# Side-chain substitutions in a minibinder for an Azorhizobium TetR-type protein

The target, an HTH TetR-type domain-containing protein from Azorhizobium: MLRSGRTLGPSGPAGEGGPRILSEPLPPLDLEDGPAGRILTAAREMLLREAYSGFTMDRLAFALGMSKKTIYQHFSSKQAIVGAILAATGTTVRRRVMEALAAPVAYPEKLETVFRIISSYFATMSPAFVEDVARHAPEIHARINAIKEENIPIVFGQLLGMGMEAGMIRPDIDPQFVTQYWLQIVKAIHEPDLLTRSGTTARDAFEQALDLFFRGLLTPKGRTGTRWADAPEA

The starting binder, a helical minibinder of 73 residues: SKELEKEFKKIQKILKKLAKDKDFFKLVFEVGKAYGRAEQTQDPKDWKKAKKAYKKLLKFIKKFFKKEFKKLD

Here is the predicted structure of the unmutated complex.
């Protein structure tokens, strides 16, 4: 859901910042224009950089150049801000994925686009962030899982239907079982115990889960045009 | 307010039930198949069938919410 932001400080001897060591840009959020949107944009960056525990209303106000009073006019609490970021993330991911499924391109390209979109949001969540939320904000952790439970059957069910109709997904599987199995895999990736024990990031865990799962799920035709096609190179 | 929070929790409870419903999933899967077919054939008749499948899914969702709200009253 959240991308780990990596950036260098401001750059250049003329200013206080030298050239930035760019982190990957954060994946988009559909946010309204105006103060509420600016608050959520800054809060999201702070949340990802400093985790839930490091995020305070005082620090947010300072980063925005706003009074705390002004922020409270828009959001009643830290929890309300984080909840709004999660809601926007869920909405944005769903819109982008559904647009990818609807795009007038071949199924393997739809699939790669969906994976790239989802992977980019996984990349924002470090193991430390996941552990911090689970420990200090269990309601937020539960909301993250609820978003997956609500959306994966919708997205994955359509993806399987399209793929089977096109001959890209093997026909000898139970679509409902496969969807529930995938849901459990995705939920597990955001559990701190898994990431800690394996020494991996959520992004890398997701990419490995995709590899293991979709190599078995796709037909040879379905793998053509994806990352799992036979490599022509040398 | 407390009333808005109560209604929000009702909606979330219903969404969670919907996401687990086998008939809901079957309709979602059928929408995927119908759009997949239309993509392959590019036939207006197949696009019409895909839109009809989507309307059926939306109708199911509406009926599901209506029924589940009655249970929570």
């Amino acid at each position: 859901m959240l991308r780990s932001g990596r950036t260098l400080g401001p750059s250049g001897p003329a200013g206080e910042g030298g050239p930035r060591i760019l982190s990957e840009p954060l994946p988009p959020l559909d946010l309204e224009d105006g103060p509420a949107g600016r608050i959520l944009t800054a809060a999201r960056e702070m949340l990802l950089r400093e985790a839930y525990s490091g995020f305070t209303m005082d620090r947010l106000a300072f980063a925005l150049g706003m009074s705390k009073k002004t922020i409270y006019q828009h959001f009643s609490s830290k929890q309300a801000i984080v909840g709004a970021i999660l809601a926007a993330t869920g909405t944005t991911v769903r819109r982008r994925v559904m647009e990818a499924l609807a795009a007038p391109v071949a199924y393997p390209e739809k699939l790669e686009t969906v994976f790239r979109i989802i992977s980019s949001y996984f990349a924002t969540m470090s193991p430390a962030f996941v552990e911090d939320v689970a420990r200090h904000a269990p309601e937020i952790h539960a909301r993250i899982n609820a978003i997956k439970e609500e959306n994966i059957p919708i997205v994955f069910g359509q993806l399987l239907g399209m793929g089977m109709e096109a001959g890209m997904i093997r026909p000898d599987i139970d679509p409902q079982f496969v969807t529930q199995y995938w849901l459990q895999i995705v939920k597990a990736i955001h559990e701190p115990d898994l990431l800690t024990r394996s020494g991996t990031t959520a992004r890398d865990a997701f990419e490995q889960a995709l590899d293991l799962f979709f190599r078995g799920l796709l037909t040879p035709k379905g793998r053509t045009g994806t990352r799992w096609a036979d490599a022509p190179e040398a | 307010s407390k009333e808005l929070e109560k209604e929000f929790k009702k909606i979330q409870k219903i969404l969670k039930k919907l996401a687990k419903d086998k008939d809901f999933f079957k309709l979602v899967f059928e929408v995927g198949k119908a759009y997949g077919r239309a993509e392959q054939t590019q036939d207006p008749k197949d696009w019409k069938k895909a839109k009809k499948a989507y309307k059926k899914l939306l109708k199911f969702i509406k009926k599901f919410f209506k029924k589940e709200f009655k249970k929570l009253d």

The site was mostly helical, and the binder's second helix covered most of it. Binder F24, F25, V28 and F29 lay against a largely nonpolar surface that included target I154, G157, L160, G161, M164 and P175. Further along that helix, G32 made a backbone hydrogen bond to target M162, R37 and Q40 reached target E165, and E39 formed a salt bridge with target K110. From the first helix, L15 and A19 touched target E150.

All structures and effects on binding described here were computed, and none was measured.

## V28→N

The first mutant, V28→N, ranked about level with the starting design. Valine had rested against target I154, G157 and Q158. Asparagine instead hydrogen-bonded to Q158 and the backbone of I154, while binder A19 picked up target P153. The polar bonds may have just repaid the lost nonpolar contact and the cost of shedding water. The starting design remained the running best.

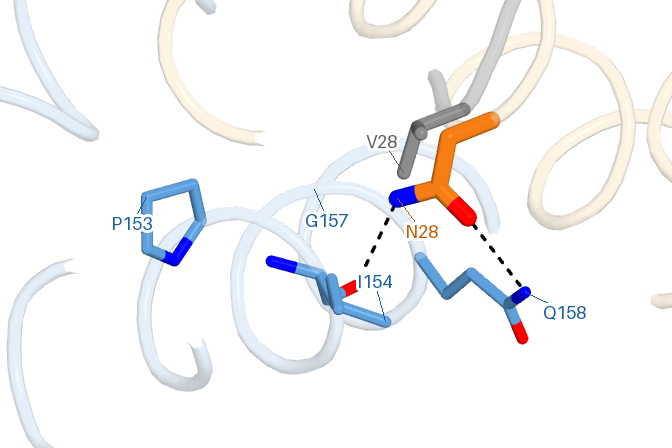
V28→N beside target P153, I154, G157 and Q158, with the old side chain in gray, the new one in orange and target residues in blue. Only one of the repeated predictions is pictured each time, with dashes for its possible hydrogen bonds; only those that persist from model to model count as bonds in the text.

## K33→V

With K33→V, the modelled interaction got weaker. Lysine had lain against target G161, and valine touched both G161 and E165, so the contacts alone did not explain the decline. Plausibly, a β-branched residue suited the helix less well, and a positive charge near the acidic E165 was missed. Lysine stayed.

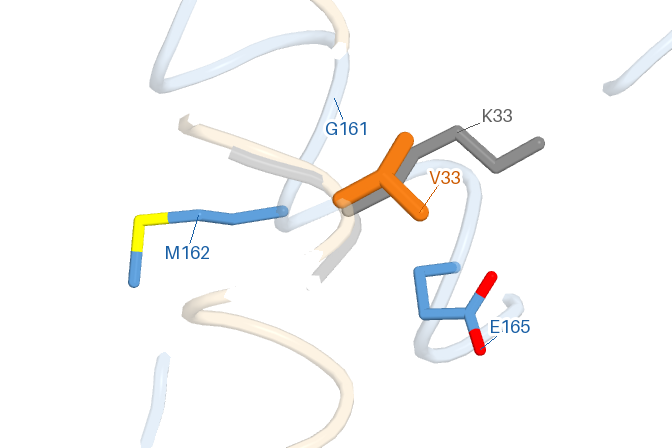
K33→V with target G161, M162 and E165.

## G32→L

G32→L scored far below the running best, and the binder could no longer be placed reliably on the target. Glycine had brought the binder's backbone close enough to hydrogen-bond with that of target M162. So tight an approach probably left no room for leucine, and the substitution was dropped.

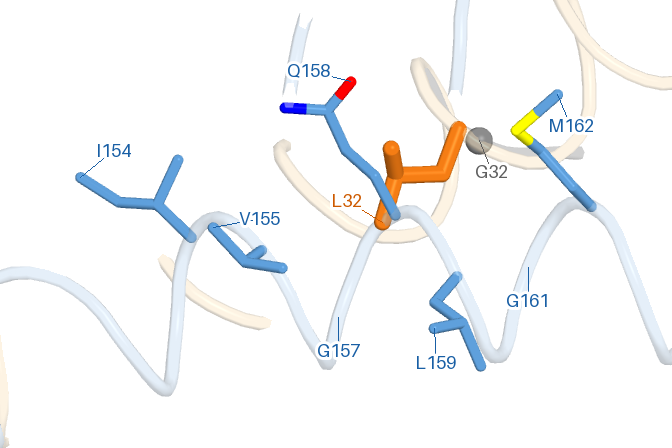
G32→L laid onto the earlier design's pose, with target I154, G157, Q158, G161 and M162 among the residues shown.

## A19→H and F25→M

Together, A19→H and F25→M were computed to be strongly unfavorable. Histidine exchanged alanine's contact with target E150 for E149 and P153, hydrogen-bonding to the E149 backbone. Methionine kept target Q176 and T179 and touched P153, but lost G157 and P175, which the phenyl ring had covered. Either losing that broad ring or enlarging residue 19 could have been responsible. Neither was kept.

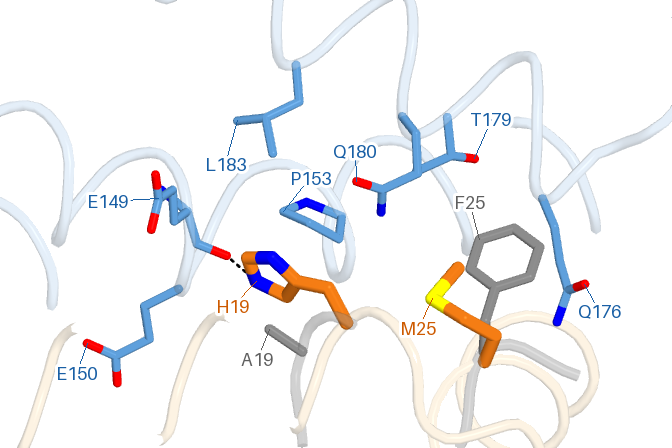
A19→H and F25→M near target E149, E150, P153, Q176 and T179.

## K22→R

K22→R made no appreciable difference to the ranking. The binder's lysine had only grazed target Q176, whereas arginine settled against it. With the charge conserved, a little more contact at the rim apparently counted for little, and the running best was unchanged.

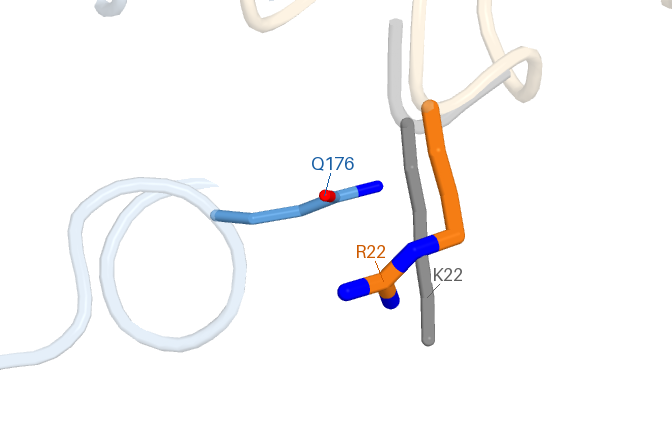
K22→R next to target Q176.

## E39→Q

The E39→Q mutant scored on a par with the running best. The salt bridge to target K110 became a neutral hydrogen bond, and the amide also bonded to the backbone of target A102. Elsewhere, binder G32 lost its bond to target M162. These changes may have cancelled, suggesting that a charge was not essential here. Glutamate was retained.

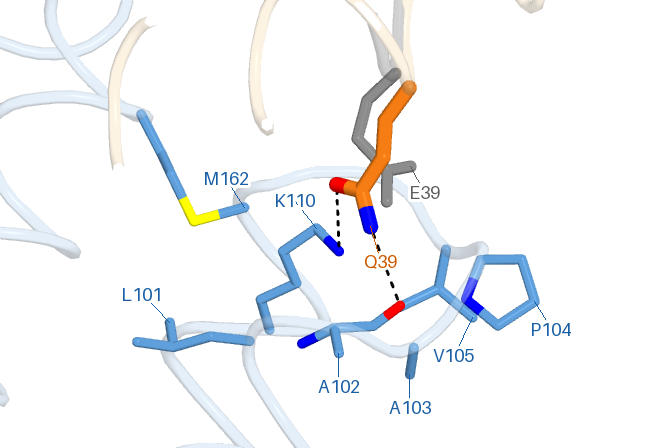
E39→Q with nearby target residues, including A102, K110 and M162.

## G36→M and R37→N

Combining G36→M with R37→N ranked far lower and left no trustworthy model of the complex. Beforehand, G36 had only skimmed target M162 and E165, while R37 lay against E165. The pair added bulk at one position and removed a long, positive side chain from the next, and this mutant could not separate those effects. It was set aside.

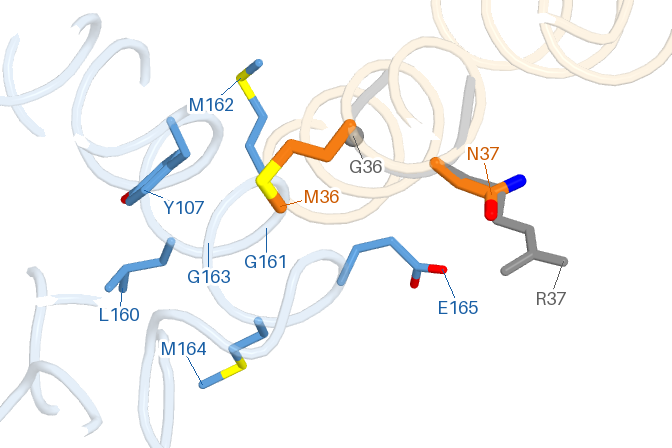
G36→M and R37→N laid onto the earlier design's pose, near target Y107 and the stretch from L160 to E165.

## G32→R

G32→R was computed to be highly unfavorable, again without a convincing bound arrangement. Arginine is flexible and charged, quite unlike leucine, yet it fared similarly in place of the glycine beside target M162. The likeliest common cause was lack of space between the two backbones, and glycine stayed.

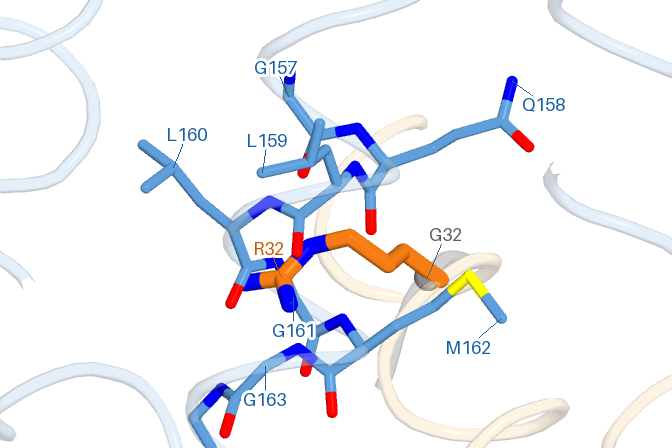
G32→R laid onto the earlier design's pose, beside target G157 through M164.

## K16→L

On substituting K16→L, the modelled interaction got stronger. Lysine had made only glancing contact with target E149, while leucine sat against A146 and E150. Although the neighborhood was acidic, a helix-friendly nonpolar side chain seemed to use it better, probably by covering the alanine and the glutamate's methylene groups. This mutant became the running best.

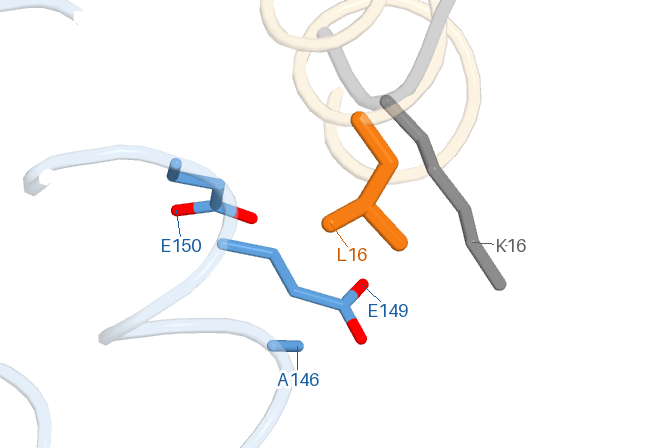
K16→L with target A146, E149 and E150.

## K59→R

K59→R left the ranking essentially where it was. This position lay on the binder's third helix, and neither side chain made lasting contact with the target. A conservative exchange away from the interface had little to act on, and it was not adopted.

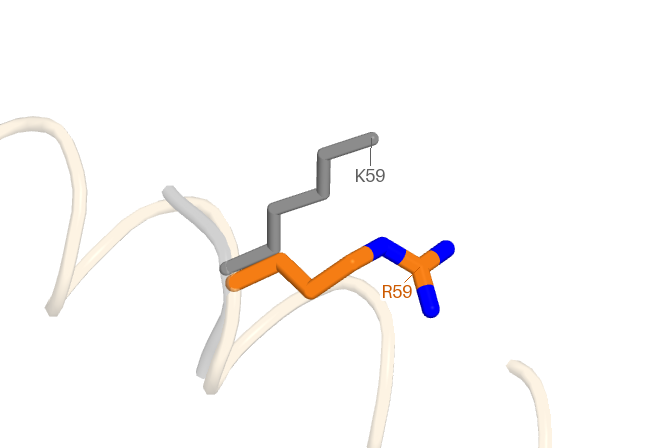
K59→R, with no target residue close enough to be drawn.

## L15→R

L15→R scored above the running best. Like leucine, arginine lay against target E150, and elsewhere the backbone of binder K22 gained a hydrogen bond to target Q176. Arginine's long stem could preserve the contact while bringing a positive charge near the glutamate, a reasonable explanation for the gain. The running best now carried R15 and L16.

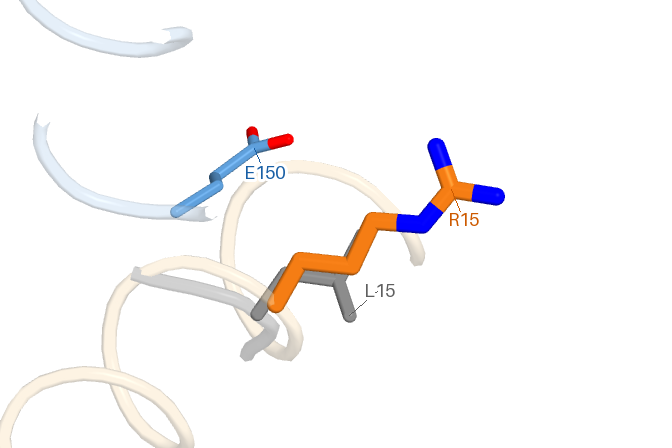
L15→R beside target E150.

## K33→R

The ranking held roughly steady with K33→R. Arginine kept the contact with target G161 and added a salt bridge to E165, but the bond from binder K22 to target Q176 disappeared, perhaps offsetting it. Set beside the valine mutant, this suggested that either long, basic side chain suited position 33. Lysine was kept.

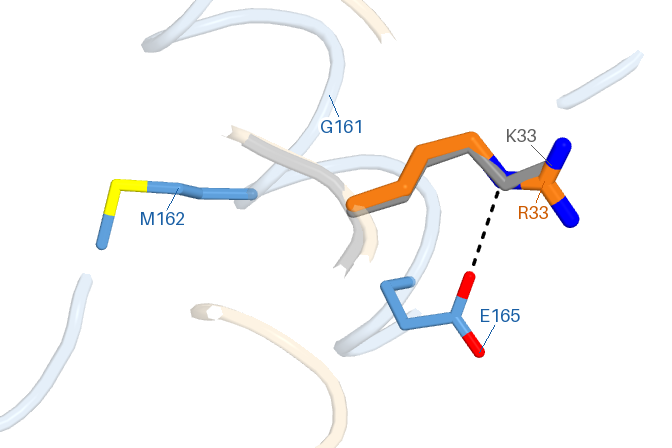
K33→R with target G161, M162 and E165.

## F25→L

F25→L ranked lower than the running best. Phenylalanine had spanned target P153, G157, P175, Q176 and T179. Leucine reached only P153 and Q176, and a new contact between binder L16 and target E149 did not make up the difference. Methionine had also lost G157 and P175, so the ring's breadth seemed to matter beyond simple hydrophobicity. F25 stayed.

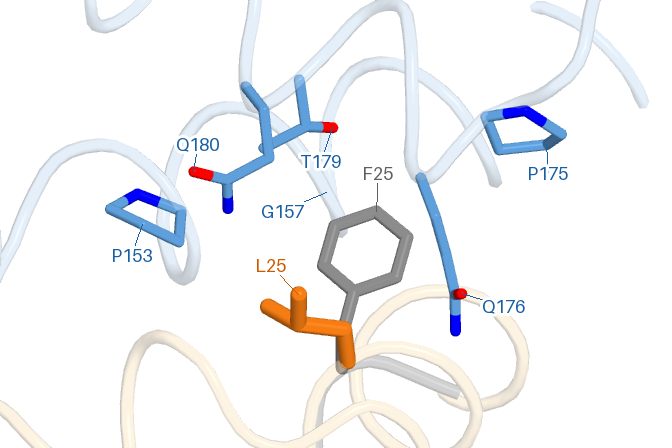
F25→L among target P153, G157, P175, Q176, T179 and Q180.

## F29→P

The F29→P mutant fell far below the running best, and its position on the target became uncertain. Phenylalanine had covered target L160, G161, M164 and P175. Proline removed that ring and, lacking a backbone NH, probably distorted the binder's main contact helix as well. The two costs could not be separated, and the mutant was discarded.

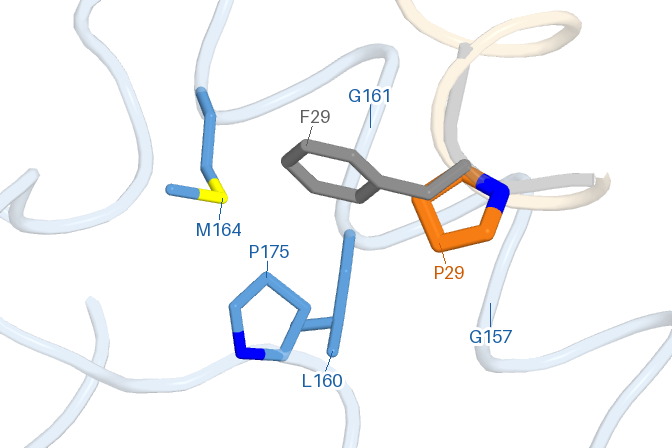
F29→P with target G157, L160, G161, M164 and P175.

## K33→P

K33→P also ranked much lower, with no dependable binding pose. Lysine's contact with target G161 had been modest, and valine had done less harm here. That pointed to proline disrupting the helix immediately after the close approach at binder G32. Lysine again remained.

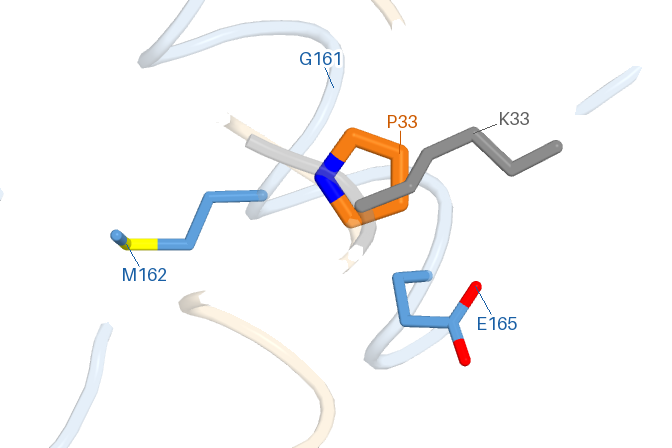
K33→P near target G161, M162 and E165.

## Q12→F and R15→E

With Q12→F and R15→E together, the modelled interaction weakened. Glutamine had hydrogen-bonded to target R143 and E150; phenylalanine replaced those bonds with packing against R143, A146 and I147. Glutamate at 15 still touched target E150 but put like charges side by side, and binder L16 lost its contact with E150. Repulsion would fit the earlier gain from arginine, although the lost hydrogen bonds could also have contributed. Neither substitution was carried forward.

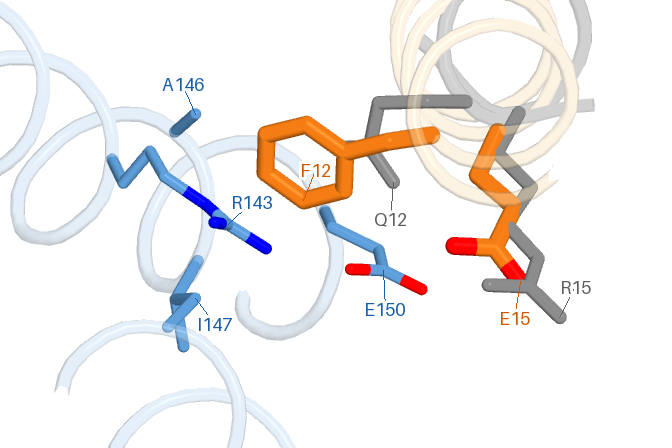
Q12→F and R15→E with target R143, A146, I147 and E150.

## G36→M and Q40→I

The pairing of G36→M with Q40→I was computed to be favorable. Methionine lay across target M162, E165 and A166, where glycine had made scarcely any contact. Isoleucine gave up glutamine's hydrogen bond to the E165 backbone but stayed against A166. Binder K33 also gained contact with target E165, while K22 lost its hold on target Q176.

Added nonpolar contact probably drove the gain, though neither substitution was tested alone. Since methionine could evidently fit at 36, its earlier collapse alongside R37→N cast suspicion on losing R37, with the caveat that other positions differed too. This mutant became the running best.

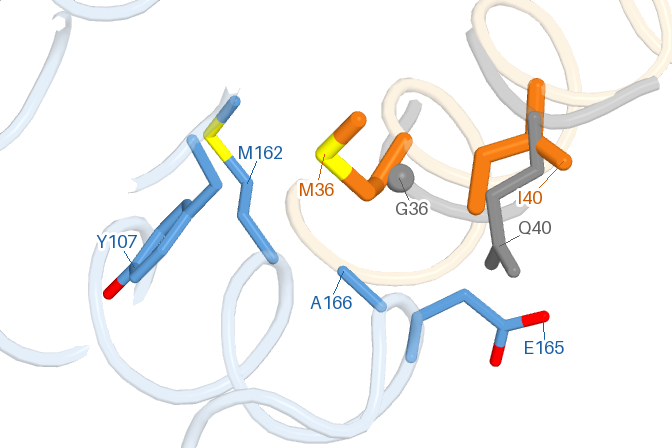
G36→M and Q40→I with target Y107, M162, E165 and A166.

## The final design

That mutant was the best overall, carrying L15→R, K16→L, G36→M and Q40→I, and it ranked far above the starting design. Its predicted interface was confident and included salt bridges from binder R15, R37 and E39 to target E150, E165 and K110, respectively.

The final sequence: SKELEKEFKKIQKIRLKLAKDKDFFKLVFEVGKAYMRAEITQDPKDWKKAKKAYKKLLKFIKKFFKKEFKKLD

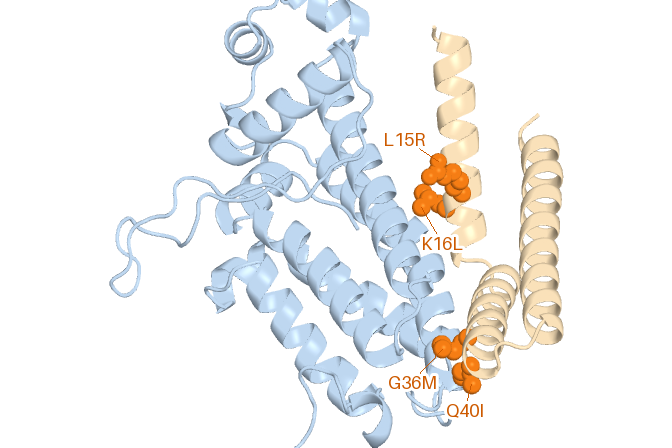
The final complex, with the target in pale blue, the binder in pale orange and the side chains that differ from the start as orange spheres.

## What this target wants from a binder

The predictions favored an unbroken second helix presenting F25 and F29 to the surface around target G157, G161 and P175, with glycine at 32 allowing a close approach. Binder F24, never varied, and V28 covered target I154, although asparagine did about as well at 28.

On either side of that center, the models preferred nonpolar contact next to positive charge. At one end, binder L16 covered target A146 while R15 faced E150. At the other, the M36 and I40 pair covered target M162 and A166, with R37 and a long basic residue at 33 near E165. Position 39 accepted glutamate or glutamine opposite target K110, and swapping lysine for arginine at 22 or 59 changed little.

The predictions argued against bulk at 32, proline at 29 or 33, valine at 33 and leucine in place of F25. More tentatively, because the evidence came from paired substitutions, they also disfavored an acid at 15 and the loss of R37.